# Mutating a nanobody against a Pseudomonas DUF4288 domain-containing protein

Target, a DUF4288 domain-containing protein from Pseudomonas: MNWYAAHIVMQIVLTGRNDVIAWENVVLLHAPNDEDAYSKADAIGHLSEGDSGGTMEWDGSPARMVYRGTRRLASISSPSDVNNNPSDGCEVTYMQLEFDNEEALKGFMNGDGRANLLE

Starting nanobody, numbered sequentially along the chain: QVQLVESGGGSAQPGGSLRLSCAVSGSIFNINYVGWFRQAPGKQRELVARIYVADGSTNYADSVKGRFTISRDNGWNTVYLQSNSLKPEDSAVYYCNVGLGSYGSKHTLSYWGQGTQVTVSS

The two are predicted to dock like this:
Amino acid sequence: MNWYAAHIVMQIVLTGRNDVIAWENVVLLHAPNDEDAYSKADAIGHLSEGDSGGTMEWDGSPARMVYRGTRRLASISSPSDVNNNPSDGCEVTYMQLEFDNEEALKGFMNGDGRANLLE
Amino acid sequence: QVQLVESGGGSAQPGGSLRLSCAVSGSIFNINYVGWFRQAPGKQRELVARIYVADGSTNYADSVKGRFTISRDNGWNTVYLQSNSLKPEDSAVYYCNVGLGSYGSKHTLSYWGQGTQVTVSS
Repeated sequence: MNWYAAHIVMQIVLTGRNDVIAWENVVLLHAPNDEDAYSKADAIGHLSEGDSGGTMEWDGSPARMVYRGTRRLASISSPSDVNNNPSDGCEVTYMQLEFDNEEALKGFMNGDGRANLLE
Repeated sequence: QVQLVESGGGSAQPGGSLRLSCAVSGSIFNINYVGWFRQAPGKQRELVARIYVADGSTNYADSVKGRFTISRDNGWNTVYLQSNSLKPEDSAVYYCNVGLGSYGSKHTLSYWGQGTQVTVSS
């Protein structure tokens, strides 16, 4: 059994709006191999879809969750404990981002601004 | 698909008790809090009780403090509202609510149940 970080992408679809909003959810999965890990991630994505009978809201506006796919699957290794749970300080995943300049990065660190996702 | 289904509503006498349940099905990312709201005819929907996932802290409306208790099972698959010492003023449609996202998020994503009627006779 191996630990994985799965990047599950859900779009939050808003009624009557053109903006595209997505959550990239990173979840821990325990699976014997990559294929089973992808199947688990896929199942979670599908189970998370819907609008709860039309009651789901994004800032008060009607919304629904749509599963777009598992963008990335990263295996997690722990040199001290190969078959056990990830330990404190274990790197789970990373994102590689590009910014136009240092001010853009500073804005991102404060919850604003935009980045180009490289990986 | 994600669904929230309330149960346990109905009629009660003053001083009586009801236990409301909210069954949560499907997979929900990033639950921040689970709670109950209510709406009486001609009134705005108001918070009754809320419990936060991160630290288990609770928030109650002043009108129900000491009488109502919010709780949940270990897996957050069911959320409960134990409603004791009921009054006619507690009569309303009660809605289960699940709020998503991190604490302090700029945006709120939430699910609502369809509501369950609670009626306390006068």

All structures and effects on binding described here come from computation rather than experiment.

1. F29Y/S110V is predicted to impair binding. In the starting nanobody, F29 of CDR1 lies in a largely hydrophobic patch formed by target I8, M10, W23, N25, V27, I44 and S48, while S110 of CDR3 pairs its backbone with target E57. The mutant has no reliable pose, so we cannot tell whether the added hydroxyl or the branched valine is responsible. The starting design remains the current lead.

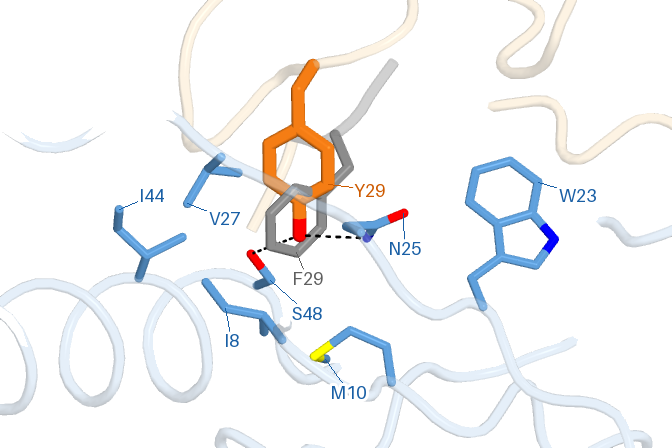
F29Y near target I8, M10, W23, N25, V27, I44 and S48, with the old side chain gray, the new one orange and target residues blue. In every panel, a dashed line is a polar contact in that particular model; some don't hold up in repeat predictions, and the text doesn't count them.

2. With G101Y/S110P, predicted binding is severely impaired. G101 in CDR3 only grazes target W23, and tyrosine adds considerable bulk there. Proline lacks an amide hydrogen and restricts the backbone, which could disrupt the pairing of position 110 with target E57. Both ideas are inferences, since this mutant cannot be placed with confidence either.

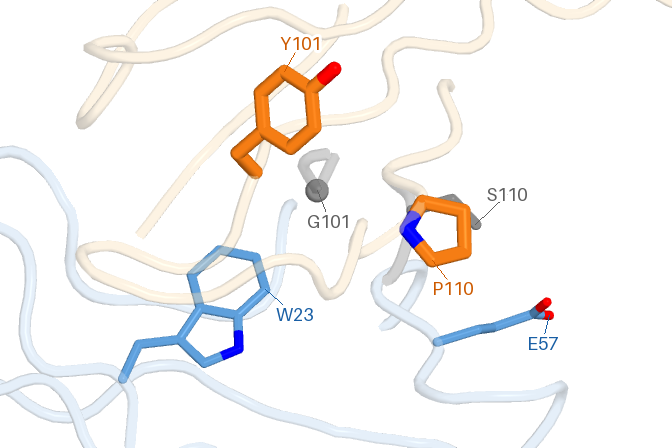
G101Y/S110P laid onto the earlier design's pose, with target W23 and E57.

3. G26L/F29T leaves predicted binding about the same. Neither new CDR1 residue keeps a steady hold on the target, and the backbone bonds from binder V2 and S27 to target E49 and L47 disappear. New hydrogen bonds from binder Q1 to target E49 and binder W112 to target T55 may compensate. The phenylalanine seems less essential than its many neighbors suggest, but the mutant is not kept.

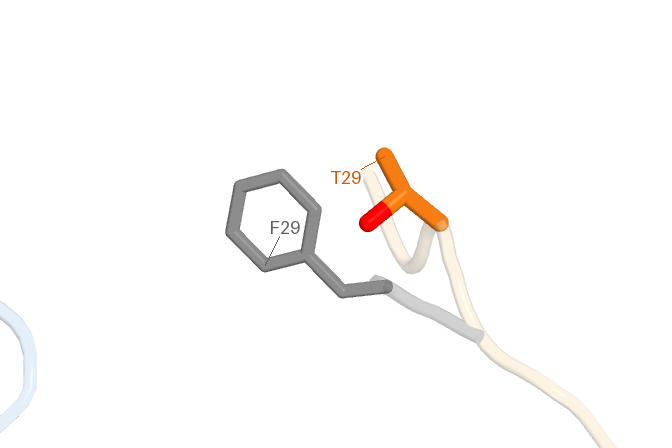
F29T, with the old binder laid onto the new pose and no target residue near enough to be drawn.

4. F29L alone makes little difference to predicted binding. Leucine still rests against target N25, I44 and S48, but no longer reaches I8, M10, W23 or V27, and binder S27 loses its packing against target S48. The ring's extra reach apparently adds little, and the starting design stays in place.

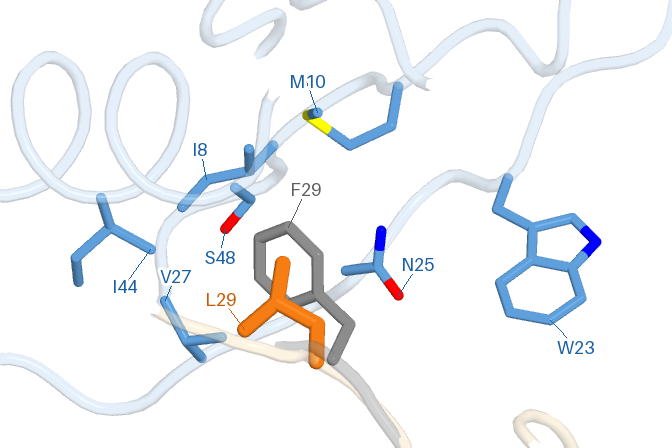
F29L among target I8, M10, W23, N25, V27, I44 and S48.

5. S27F is predicted to improve binding. This CDR1 serine sits against a target helix, hydrogen bonding to L47 and S48. Phenylalanine gives up the side-chain bond to S48, keeps the backbone bonds and extends the packing from L47 and S48 to I44. Covering the helix's nonpolar side chains is probably worth more than the hydroxyl. This mutant becomes the current lead.

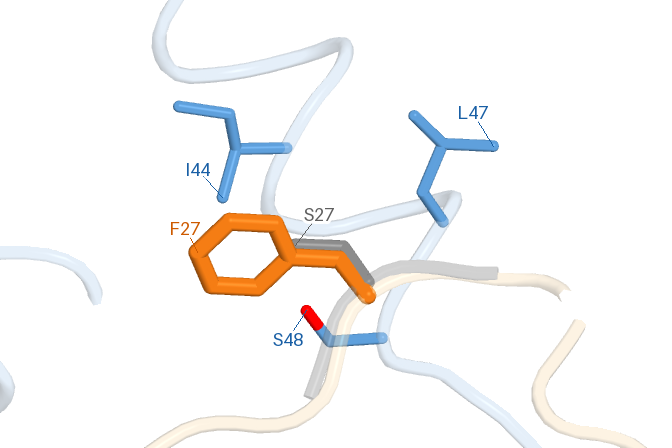
S27F beside target I44, L47 and S48.

6. For K106R, predicted binding is essentially unchanged. This CDR3 lysine forms a salt bridge with target D112 in the starting model, but in the current lead it merely brushes target G111. Arginine keeps the charge and only skims target D59, while binder Y111 loses contact with target D51. Position 106 looks peripheral, and lysine stays.

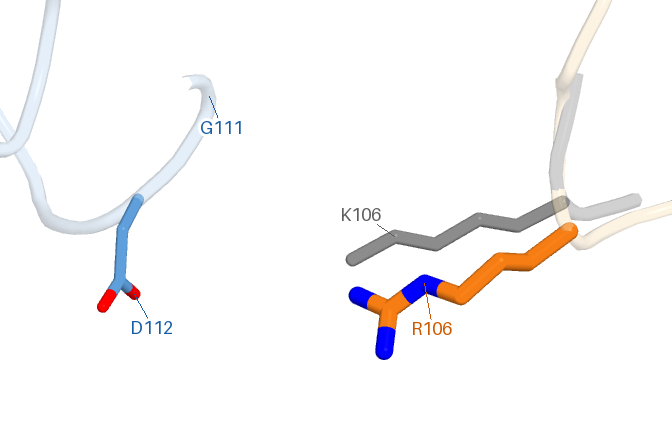
K106R with target G111 and D112.

7. F29E/Y111F is predicted to impair binding. Glutamate makes only glancing contact with target N25, V27 and I44, in the patch that phenylalanine covered. In CDR3, F111 retains target S52 and M56 but loses D51, and binder V2 loses its backbone pairing with the target. A charge beside a hydrophobic patch is a plausible cause, though the missing tyrosine hydroxyl may also count.

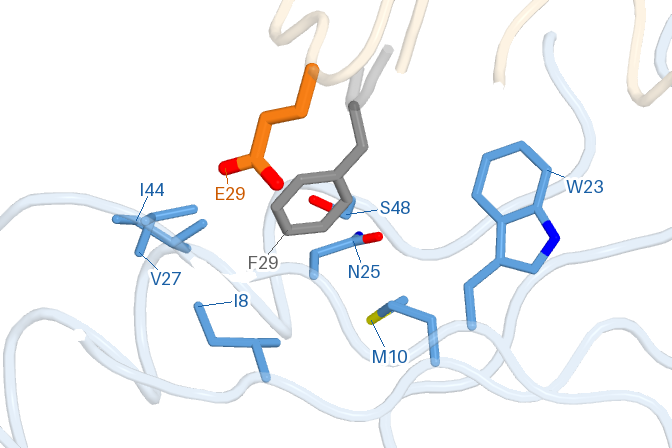
F29E near target I8, M10, W23, N25, V27, I44 and S48.

8. F27I/Y111Q has no appreciable effect on predicted binding and is not carried forward. I27 makes no lasting contact with the target helix, but neighboring binder I28 now packs against target I44, and binder Q1 bonds to the backbone of target L47. Q111 still lies against target S52 and M56. The binder seems able to cover the helix in another way, and position 111 evidently need not be aromatic.

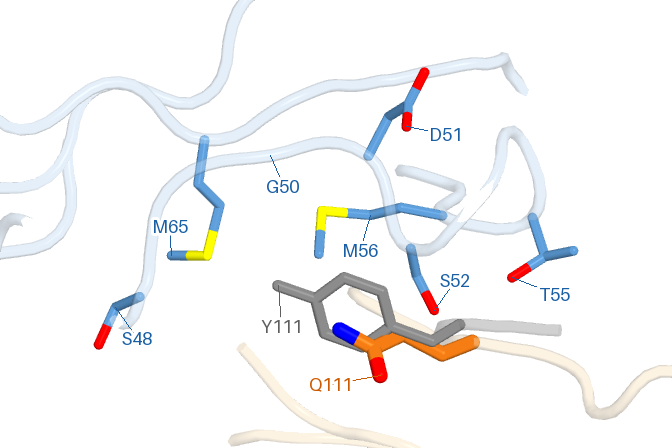
Y111Q with target S52, M56 and surrounding residues.

9. F29Y/S110H impairs predicted binding. Y29 touches only target N25 and S48, leaving the hydrophobic residues that phenylalanine reached, while H110 preserves the backbone bond to target E57. The hydroxyl may suit that patch poorly. However, both mutants carrying F29Y also enlarge position 110, so the two effects cannot be separated.

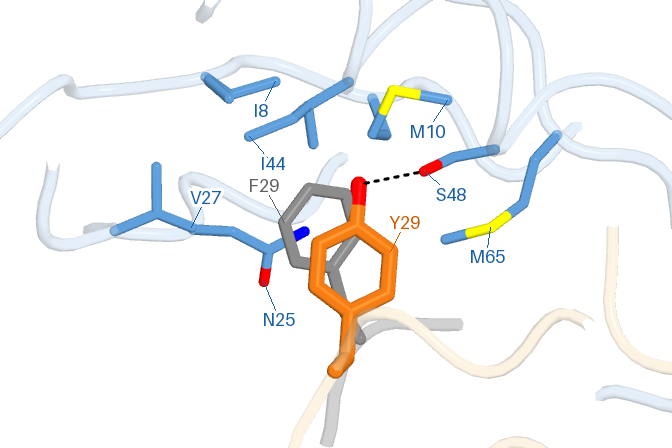
F29Y near target I8, M10, N25, V27, I44, S48 and M65.

10. Predicted binding holds about level with L100I/L109F, both in CDR3. I100 packs against target W23 as leucine did. L109 sits among target I12, W23, M56 and W58; phenylalanine loses I12 but adds E57 and M65. Binder F29 also lets go of target W23. This looks like an even exchange of contacts, and both leucines are retained.

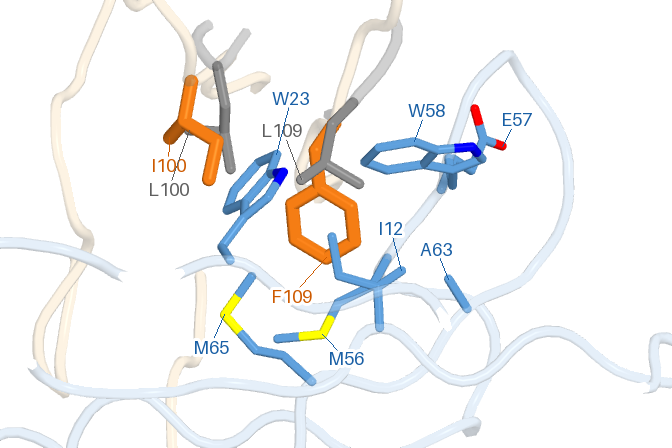
L100I/L109F with target I12, W23, M56, E57, W58, A63 and M65.

11. F29L/Y103R is predicted to improve binding and becomes the current lead. L29 keeps only target N25, and CDR3 position 103 has no steady target contact before or after. Elsewhere, framework R45 gains a salt bridge to target E57, framework W112 pairs with the backbone of target T55, and binder V2 rearranges its contacts. F29L was neutral in an earlier background, so arginine may contribute, perhaps through attraction to this acidic target, but no direct contact shows it.

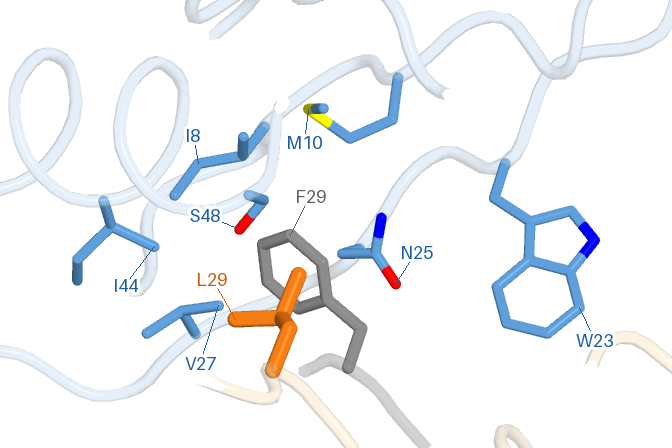
F29L near target I8, M10, W23, N25, V27, I44 and S48.

12. F27E/L109F is predicted to impair binding. E27 makes backbone bonds to target L47 and S48 and still packs against L47, but loses I44, which binder L29 now touches. F109 keeps target I12, W23, M56 and W58 but loses M65. Since L109F was tolerated alongside L100I, suspicion falls on the charge placed against the helix's nonpolar face, although this pair does not isolate it.

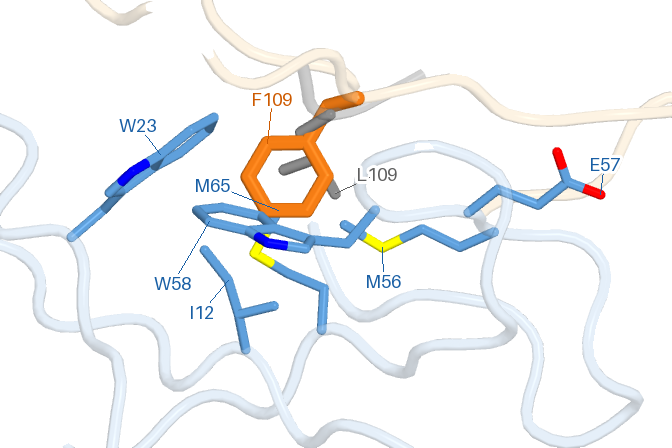
L109F among target I12, W23, M56, E57, W58 and M65.

13. G101Y/L109F impairs predicted binding substantially. Tyrosine finds no stable partner where glycine lay close to target W23. F109 holds only target W23 and W58, losing I12, M56 and M65, and binder Y111 leaves target S52. Both mutants containing G101Y fare very poorly, which suggests that a large ring here disturbs the seating of CDR3.

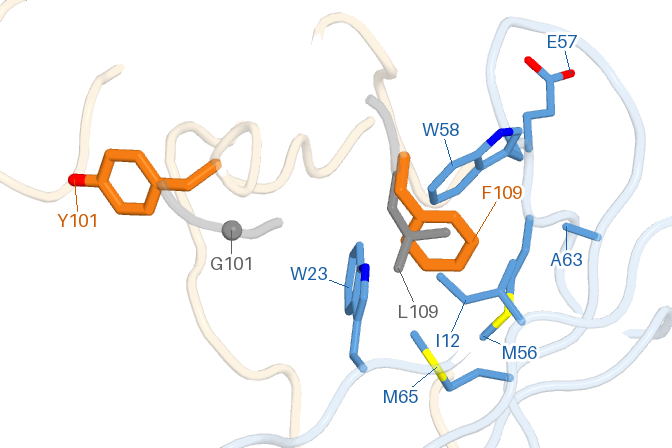
G101Y/L109F with target I12, W23, M56, E57, W58, A63 and M65.

14. T58S/S110G is predicted to improve binding, and takes over as the current lead. Binder position 58, in CDR2, stays clear of the target with either residue. G110 keeps the backbone bond to target E57, and nearby binder T108 gains a side-chain hydrogen bond to target D59. Glycine may let CDR3 settle better along the target strand, though an indirect effect of T58S cannot be excluded.

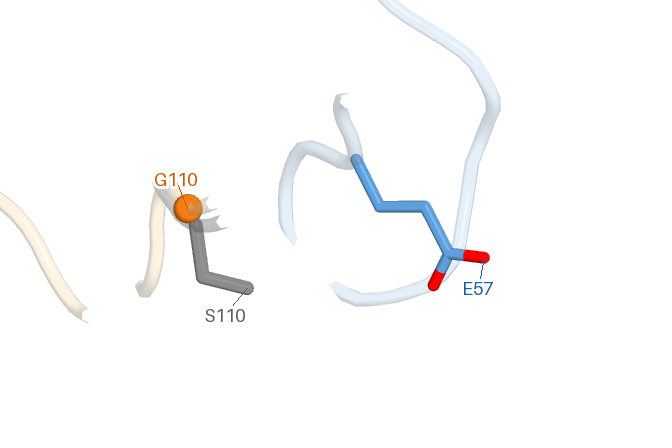
S110G beside target E57.

15. G101T on its own barely alters predicted binding. Threonine packs against target W23, which glycine only approached. Binder F27 and L109 add contacts with target S48 and M65, respectively, while binder Q1 loses its packing against target S52. There appears to be room for a small side chain here but no net benefit, so glycine stays.

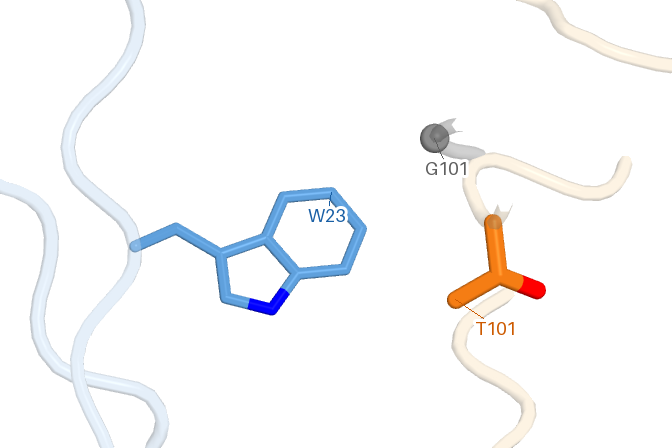
G101T beside target W23.

16. T108Y/Y111E is predicted to impair binding severely. T108 in CDR3 holds target D59 through both backbone and side chain; tyrosine loses these hydrogen bonds and only skims target E57, W58 and D59. E111 keeps target S52 and M56 and hydrogen bonds to S52, but the salt bridge from binder R45 to target E57 disappears. Losing the D59 anchor and adding negative charge near an acidic surface could both contribute.

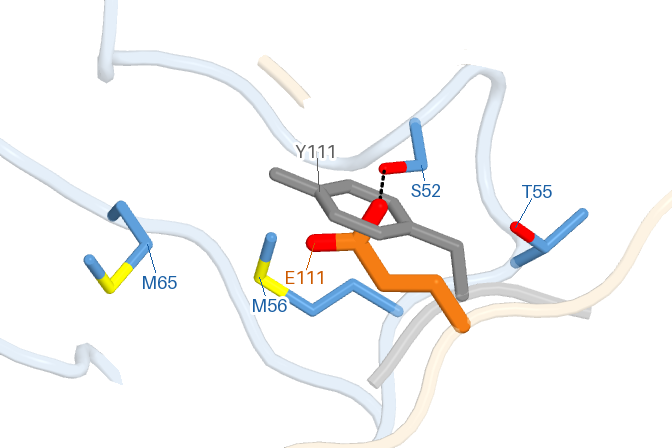
Y111E with target S52, T55, M56 and M65.

17. A large impairment of predicted binding follows L100Y/G110W. Y100 keeps target W23, reaches M65 and hydrogen bonds to N25, and W110 retains the backbone bond to target E57, so the local contacts do not explain the loss. Binder R45 does lose its salt bridge, and the binder's N-terminus shifts away from target S52. The bulkier residues may be nudging the nanobody into a less favorable position.

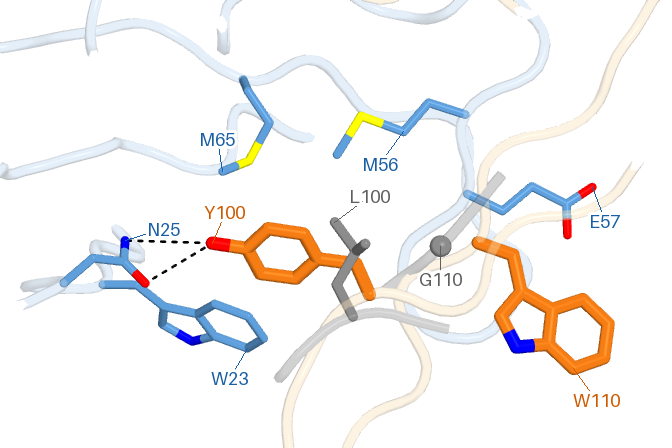
L100Y/G110W with target W23, N25, M56, E57 and M65.

18. T108N/G110K is also predicted to impair binding sharply. N108 keeps the backbone bonds to target D59 but lacks threonine's side-chain bond. K110 maintains the backbone pairing with target E57 without forming a salt bridge to it, and the bridge from binder R45 is lost. Either mutation could be responsible, though every mutant with a residue larger than serine at 110 has fared worse than its parent.

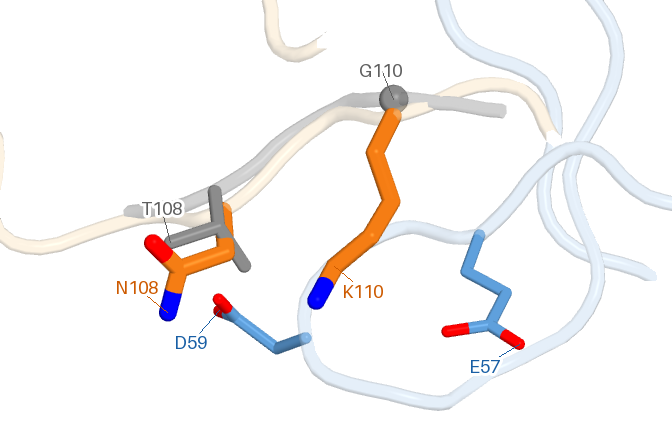
T108N/G110K with target E57 and D59.

The best design overall is mutant 14, which carries S27F/F29L/T58S/Y103R/S110G. It is predicted to bind far better than the starting nanobody, with moderate confidence in the modelled interface.

Final nanobody: QVQLVESGGGSAQPGGSLRLSCAVSGFILNINYVGWFRQAPGKQRELVARIYVADGSSNYADSVKGRFTISRDNGWNTVYLQSNSLKPEDSAVYYCNVGLGSRGSKHTLGYWGQGTQVTVSS

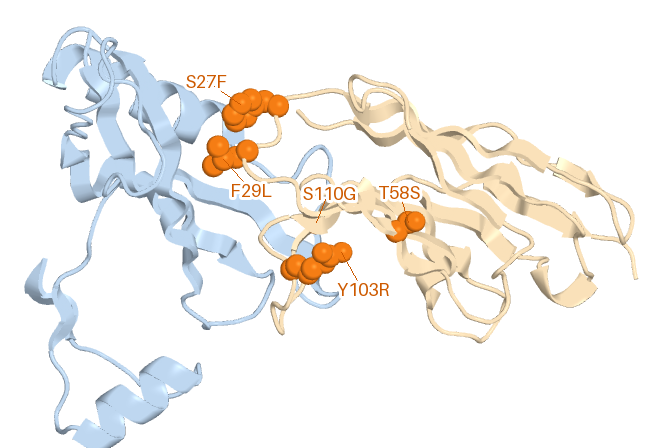
The whole final complex, with the target pale blue, the binder pale orange and side chains that differ from the start as orange spheres.

The predictions favor a binder that runs its backbone along target T55 to D59, using binder T108, G110 and W112. They favor threonine at 108 for its hydrogen bond to target D59, and glycine, or at most serine, at 110. Binder H107 also holds target W58 and D59, and framework R45 bridges to target E57, though neither is tested by mutation. Hydrophobic residues at binder 109 and 100 cover the patch around target W23, and leucine serves at both. Binder 111 lies against target S52 and M56, where tyrosine fits and glutamine appears tolerable.

In CDR1, the best-isolated predicted gain is phenylalanine at 27, against target I44 and L47, while leucine suffices at 29. R103 and S58 accompany predicted gains without a direct contact to explain them. The predictions argue against glutamate at binder 27, 29 or 111, tyrosine at 29, 100 or 101, replacing T108, and enlarging position 110. These warnings all come from double mutants, so they are firmest where the pattern repeats, particularly at 101 and 110.